User: The target is a cupin type-2 domain-containing protein from Pseudomonadota.

Target sequence: MKTAQFEAIRLVLPANTEIPAHQVPGNITLHCLEGEVELDIAPTRIRLKADQWTYLDGGASHGVRAIVDTALLLTIFLDGRGASNSNL

Starting nanobody, numbered sequentially along the chain: QVQLQESGGGLVQPGGSLRLSCAASGSISNVDLIGWYRQAPGKQRELVAAILGSSYIIYADSVKGRFTISRDNAKNTVYLQMNSLKPEDTAVYYCTAQYESPPRVYWGQGTQVTVSS

Backbone model:
């Protein structure tokens, strides 16, 4: 699902799937729908179980590891600021 | 049901290049994830590259700068361009597509990539 303000993506990760540390250009939420993941938000690690969620500031590097078969909802918030800062 | 068929694998020397293709039997325009995993003998399957949602691309650290994922929605095909290949890239490469509605995960049968002198 995508609008001008956000994109929502349902991700299915088989057990032991690892997405290495990466960045997205927006603020995000990660919501564990089913299963359990470990988030690596260096230097911190967080476990998300079913029904738990977290918020990450834009540009934060994070890694994801599925501990069991997992479904996540990723919501990416789109910054609607125009080109008003093109002359900074 | 969606079927995924990989092609483009083979034997290549270190430093060489290969392009993998994955043809889907259905539309890939509205997938949550489409991309590539690999599995070397005796190892777990690992993510190589994926496109999340509309355009968010993820690469494994081990392939960044060498591999490029792309897709052609009109042909229902996703590609993996693999440059500067190393012996460590030797694996069976699997295509996967994840659909939102219904929430289904499909896998291809895999294509062998062998990097050896």
């Amino acid at each position: 699902m995508k609008t001008a303000q956000f994109e929502a993506i349902r991700l299915v990760l088989p057990a032991n799937t690892e997405i290495p540390a990466h960045q997205v250009p927006g603020n995000i939420t990660l919501h564990c729908l089913e299963g359990e993941v470990e988030l690596d938000i260096a230097p911190t690690r967080i476990r998300l179980k079913a029904d738990q969620w977290t918020y990450l500031d834009g540009g934060a590097s994070h890694g994801v590891r599925a501990i069991v078969d997992t479904a996540l909802l990723l919501t990416i918030f789109l910054d609607g600021r125009g080109a008003s800062n093109s002359n900074l | 049901q969606v079927q995924l068929q990989e092609s483009g694998g083979g034997l290549v020397q270190p430093g060489g290049s290969l392009r993998l293709s994955c043809a889907a039997s259905g539309s890939i325009s509205n997938v949550d994830l489409i991309g590539w995993y690999r599995q070397a003998p005796g190892k777990q399957r690992e993510l190589v590259a994926a496109i999340l949602g509309s355009s968010y691309i993820i690469y494994a650290d081990s392939v960044k700068g060498r591999f490029t994922i792309s897709r052609d929605n009109a042909k229902n095909t996703v590609y993996l361009q693999m440059n500067s290949l190393k012996p460590e890239d030797t694996a069976v490469y699997y295509c996967t597509a994840q659909y939102e509605s219904p929430p289904r995960v499909y896998w291809g049968q895999g294509t062998q990539v062998t990097v050896s002198s």

Reply: Every structure and binding outcome discussed here is a computed prediction, not a measurement.

User: What does the swap G53S do in the binder's CDR2?

Reply: G53 only grazes target E7 and I9. The variant is predicted to bind about as well, so the starting design remains the baseline. Serine hydrogen-bonds to target E7 and makes a backbone hydrogen bond with K2. The pose shifts, adding framework contacts but separating binder D32 and L33 from target R10 and L11, so gains and losses may cancel.

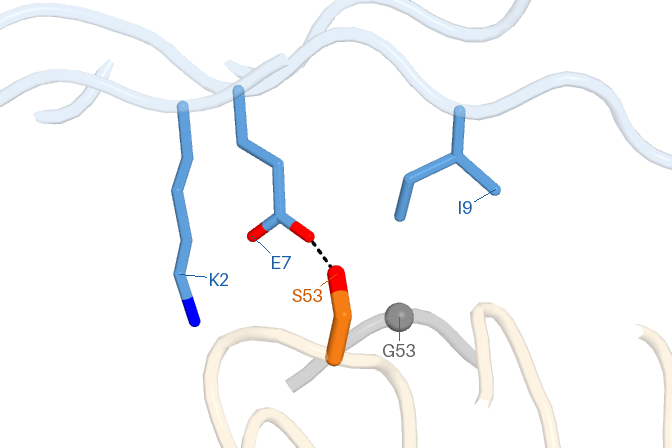
G53S beside target K2, E7 and I9, with the old side chain gray, the new one orange and target residues blue. These views use one predicted model apiece and draw its polar contacts as dashes; the description keeps to bonds found in a majority of the models.

User: What about E100T+V105T in CDR3?

Reply: E100 brushes target M1, and V105 rests against target V12. Predicted binding is essentially unchanged, and the baseline stays. T100 has no steady partner and T105 only skims V12. In the shifted pose, a new backbone hydrogen bond between binder L47 and target E18 may compensate.

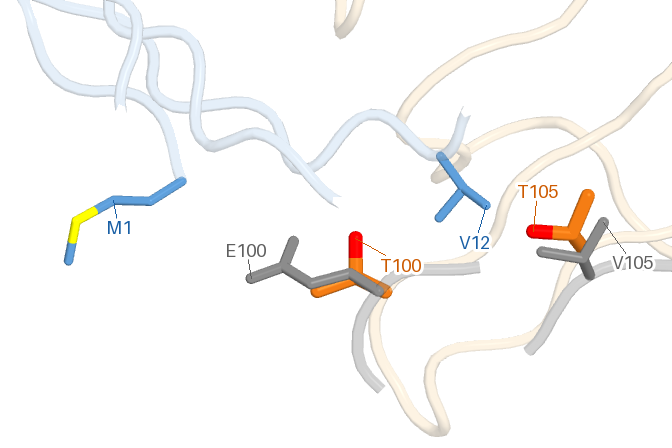
E100T+V105T with target M1 and V12.

User: And S54D+S55G in CDR2?

Reply: S54 hydrogen-bonds to target K2 and E7, while S55 has no lasting contact. This variant is predicted to bind better and becomes the baseline. D54 packs against K2, forms a salt bridge with it and keeps a backbone hydrogen bond to E7. Binder R45 and L47 gain backbone bonds to target E18, though binder D32 loses its bond to target R10. The salt bridge plausibly helps outweigh having binder D54 and E46 near the like-charged E7 and E18, but this pair cannot separate the swaps.

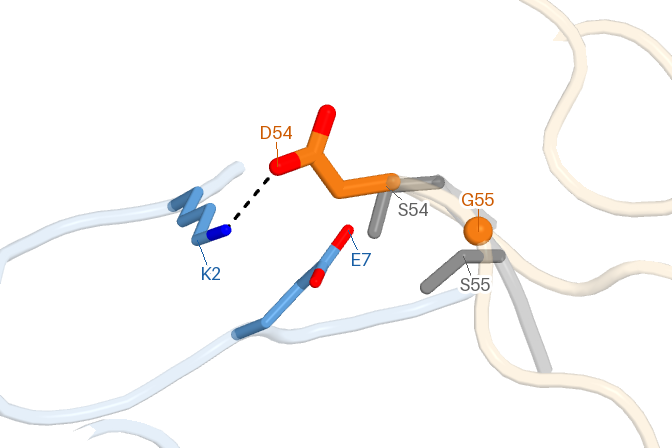
S54D+S55G with target K2 and E7.

User: How does Y56R+P103M fare?

Reply: Y56 in CDR2 lies against target E7 and I76, and P103 in CDR3 grazes target R10. The pair is predicted to bind far worse. No reliable pose emerges, so new contacts cannot be read. A charge beside the hydrophobic I76 may be costly, although either swap could be responsible.

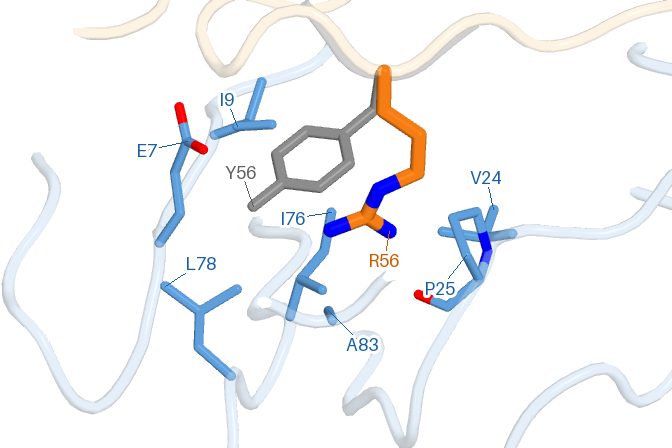
Y56R laid onto the baseline pose, with target residues including E7, P25 and I76.

User: What happens with Y56N+E100F?

Reply: Y56 packs against target E7 and I76, and in this baseline E100 hydrogen-bonds to the backbone of target M1. Predicted binding is far worse, with no dependable placement of the binder. A small polar asparagine may fail to replace the tyrosine's packing, or the bulky phenylalanine may not fit.

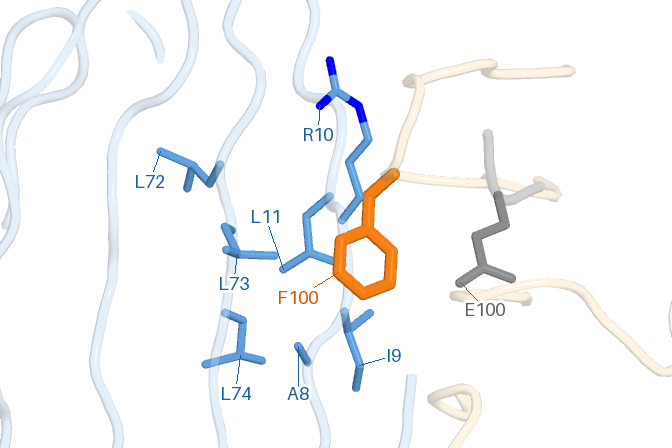
E100F laid onto the baseline pose, with target residues including A8, I9, R10 and L73.

User: What about Y59L in CDR2?

Reply: Y59 makes only glancing contact with target A21 and H22. The variant is expected to bind much the same and is not kept. L59 still brushes H22, while binder Y56 and I58 gain packing against target L78 and V24, respectively. The aromatic ring at 59 seems dispensable.

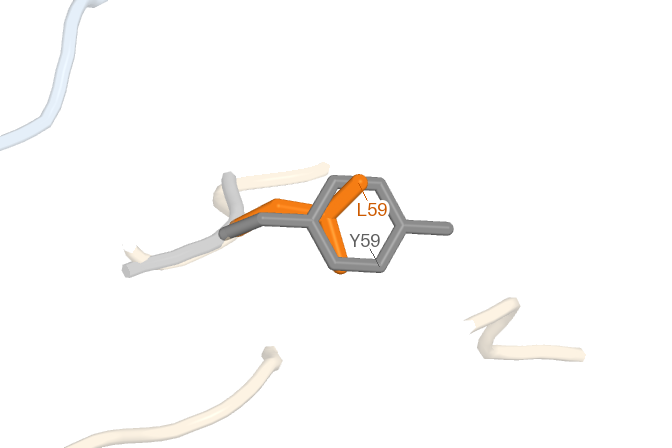
Y59L, with no target residue close enough to be drawn.

User: And L33E in CDR1?

Reply: L33 sits against target L11. This swap is predicted to make binding far worse. Glutamate hardly reaches L11, and binder D32 loses its packing against target I9 and R10, although binder L52 picks up I9. A carboxylate is costly to strip of water and probably a poor replacement in a leucine-to-leucine contact.

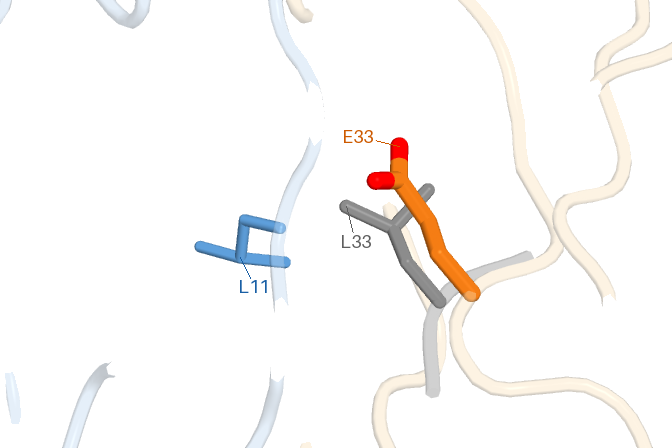
L33E with target L11.

User: What does Y56A do alone?

Reply: It removes the ring that lies against target E7 and I76. The variant is predicted to bind far worse, and it finds no convincing pose. This isolates position 56 as important, and suggests that a methyl group offers too little packing surface there.

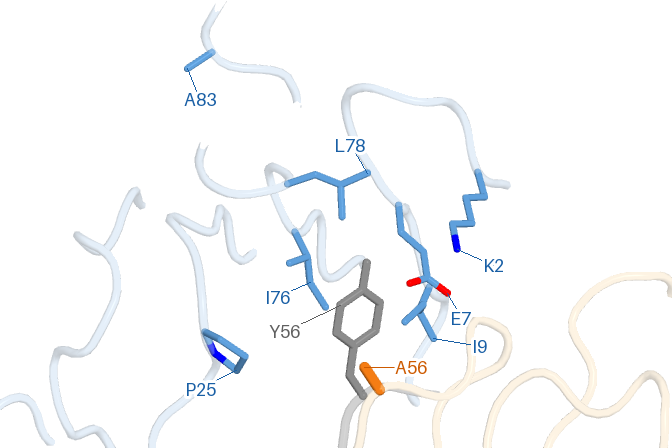
Y56A with target residues including E7, P25 and I76.

User: How about L33V+I58N?

Reply: L33 contacts target L11, and I58 in CDR2 leans on target H22. Modelled binding is far worse, and the binder's placement is uncertain. Shortening one hydrophobic side chain and making the other polar may weaken both patches, but their shares are unknown.

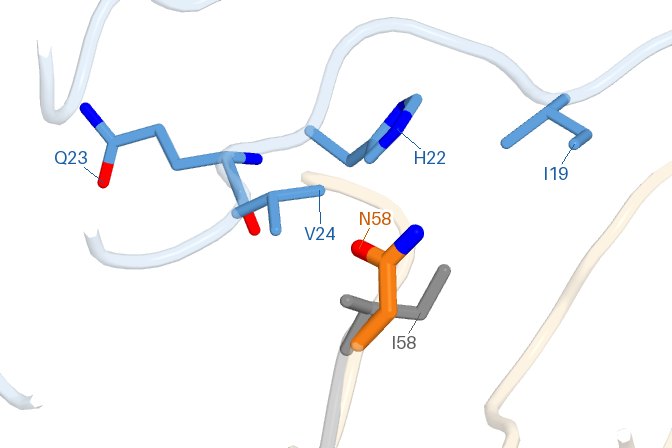
I58N laid onto the baseline pose, with target I19, H22, Q23 and V24.

User: What about Y56L+R104K?

Reply: Y56 rests on target E7 and I76, while R104 in CDR3 has no steady partner. The pair is predicted to bind better and becomes the baseline. L56 packs against target P25 instead, and K104 likewise makes no lasting contact. Leucine may suit proline's nonpolar ring, supplying hydrophobic bulk that alanine, asparagine and arginine cannot match, though a contribution from K104 is not excluded.

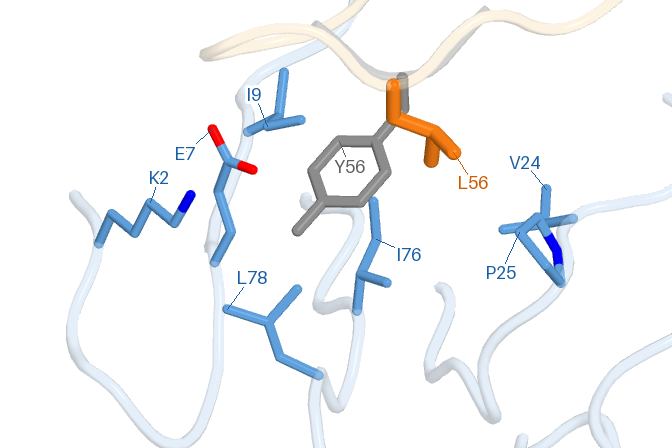
Y56L with target residues including E7, P25 and I76.

User: And D32N in CDR1?

Reply: D32 packs against target I9. With this single swap, the design is predicted to bind better, and it is carried forward as the baseline. N32 keeps I9 and hydrogen-bonds to the backbone of target R10. Asparagine has nearly aspartate's shape but is neutral and can donate hydrogen bonds, which probably suits this strand's backbone.

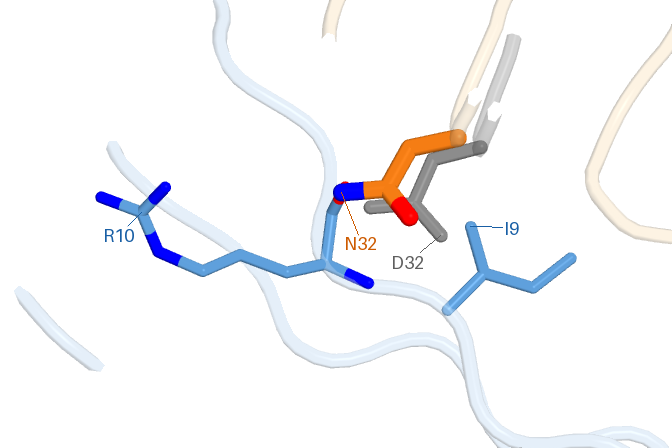
D32N with target I9 and R10.

User: What comes of E100D+V105F?

Reply: E100 now grazes target R10, and V105 packs against target V12. The variant is predicted to bind far worse. D100 still grazes R10 and F105 still meets V12, so the contacts do not explain the drop.

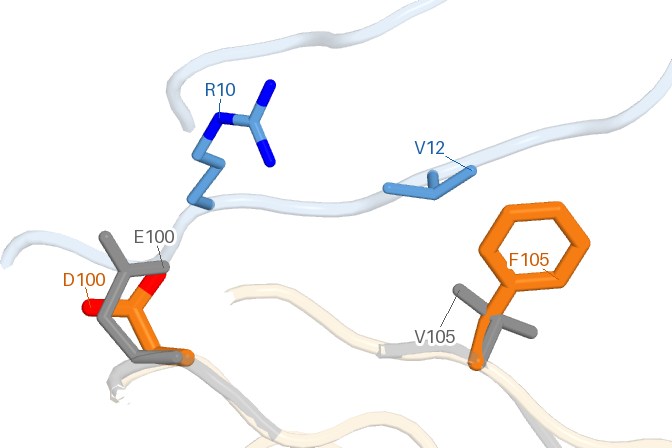
E100D+V105F with target R10 and V12.

User: How does Y59G+Q98W do?

Reply: Y59 skims target A21 and H22, while Q98 in CDR3 packs against target V12 and hydrogen-bonds to its backbone. Binding is expected to be far worse, and no trustworthy pose appears. Tryptophan may be unable to reproduce glutamine's bond, and glycine may loosen the binder's backbone.

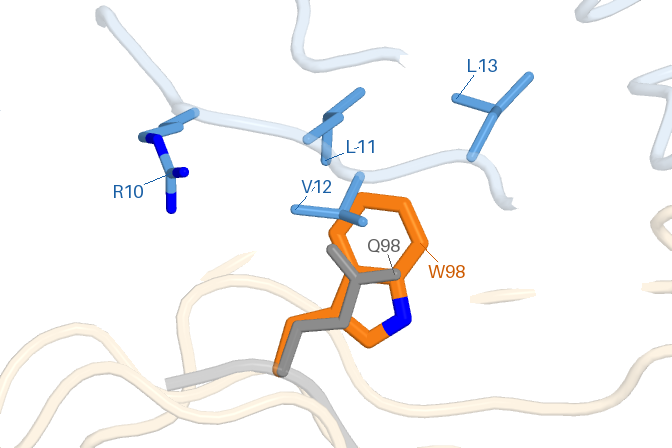
Q98W laid onto the baseline pose, with target R10, L11, V12 and L13.

User: What about L52Y+Y59W in CDR2?

Reply: L52 lightly touches target I9, L11 and L74, as Y59 does A21 and H22. Together the swaps are predicted to bind far worse. Y52 packs against I9 and L11, W59 brushes H22, and binder A60 gains target P20. However, binder D54 loses its packing with target K2 and its backbone bond to E7. The extra bulk may displace the loop from more valuable contacts.

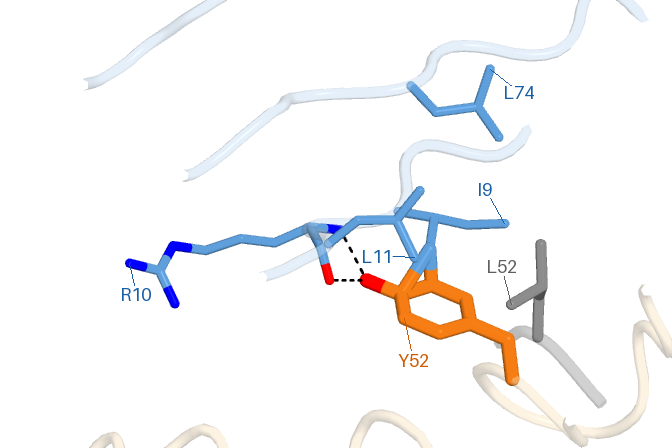
L52Y with target I9, R10, L11 and L74.

User: And D54S?

Reply: D54 has packing and a salt bridge with target K2, plus a backbone bond to E7. The reversion is predicted to bind worse, so aspartate stays. Serine packs against E7 and hydrogen-bonds to it, and binder L52 gains target I9, but the K2 contacts disappear. Since binder G55 is unchanged, this supports the charge pair as a source of the earlier gain.

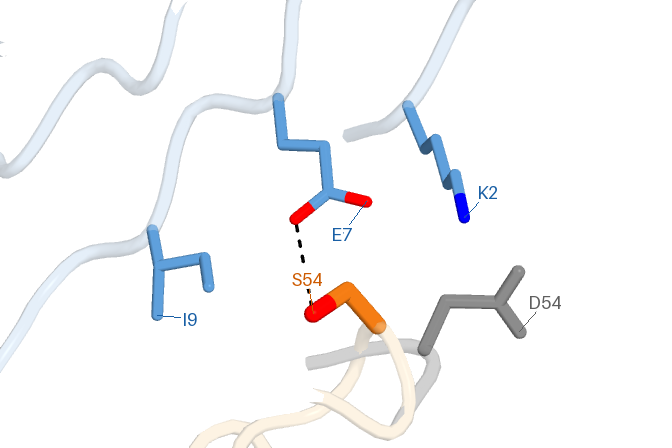
D54S with target K2, E7 and I9.

User: What does Y59D+E100W do?

Reply: Y59 just reaches target A21 and H22, and E100 just reaches R10. The prediction is for far worse binding. D59 brushes H22, and W100 spreads across target A8, I9, R10 and L73, while binder L33 loses target L11. That loss, or the new charge at 59, may outweigh the added packing.

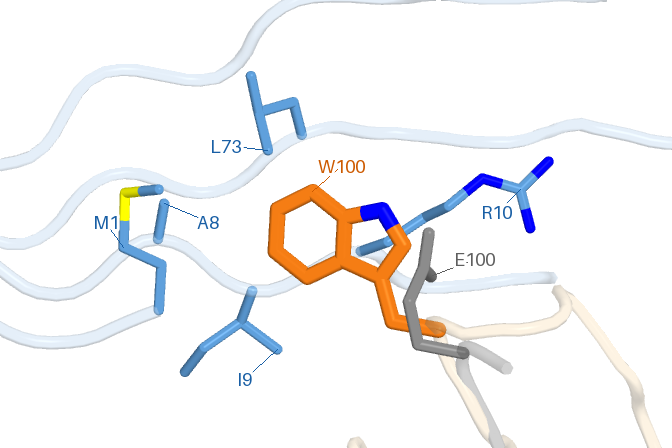
E100W with target M1, A8, I9, R10 and L73.

User: How about G53D+L56F?

Reply: G53 grazes target E7 and I9, and L56 rests on target P25. This variant is predicted to bind far worse. F56 packs against target V24 and P25, and binder D53 and L52 against I9, but D53 sits close to the negative E7. Repulsion is a plausible cause, since neutral serine is tolerated at 53 and an aromatic ring serves at 56 in earlier baselines, but neither swap is isolated.

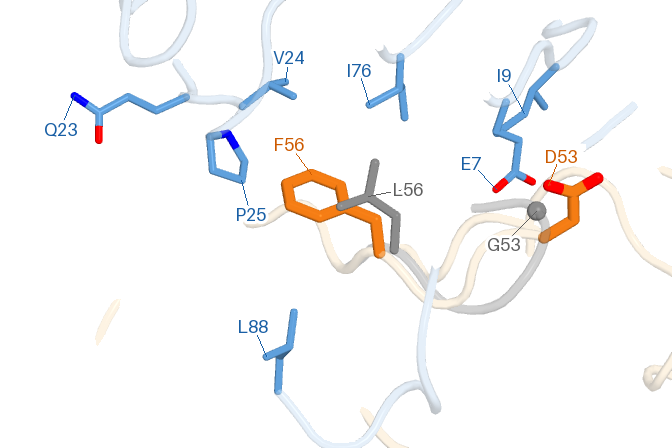
G53D+L56F with target residues including E7, I9, V24 and P25.

User: Which design is best overall, and what does this target want?

Reply: The best carries D32N+S54D+S55G+Y56L+R104K. It is predicted to bind far better than the start, with a confidently modelled interface.

Final sequence: QVQLQESGGGLVQPGGSLRLSCAASGSISNVNLIGWYRQAPGKQRELVAAILGDGLIIYADSVKGRFTISRDNAKNTVYLQMNSLKPEDTAVYYCTAQYESPPKVYWGQGTQVTVSS

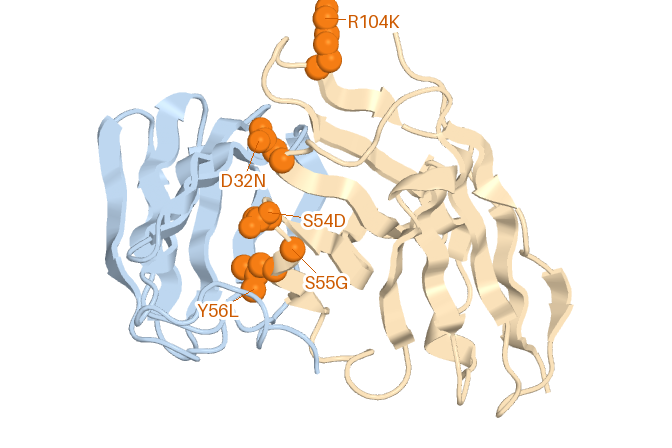
The whole final complex, with the target pale blue, the binder pale orange and side chains that differ from the start as orange spheres.

The predictions favor a neutral amide at binder position 32 for the backbone of target R10, a hydrophobic leucine at 33 against target L11, and an aspartate at 54 to pair with target K2. Position 56 appears to need substantial hydrophobic bulk, with leucine against target P25 in the best design. Binder G55 and K104 come along with no separately shown benefit.

The favored design also keeps binder Q98 and V105 on target V12. Its framework contributes contacts that no swap probes directly: binder R45 and L47 bond to the backbone of target E18, binder Y37, Q44 and W107 pack against target T17, N16 and P14, and binder D61 and K64 bond to target A21 and Q23.

The predictions disfavor glutamate at binder position 33, alanine at 56 and serine in place of aspartate at 54. Less certainly, because the swaps come in pairs, they argue against strongly polar residues at 56, an acid at 53 and large aromatics at 52, 98, 100 or 105. They favor preserving the established contacts over simply adding more.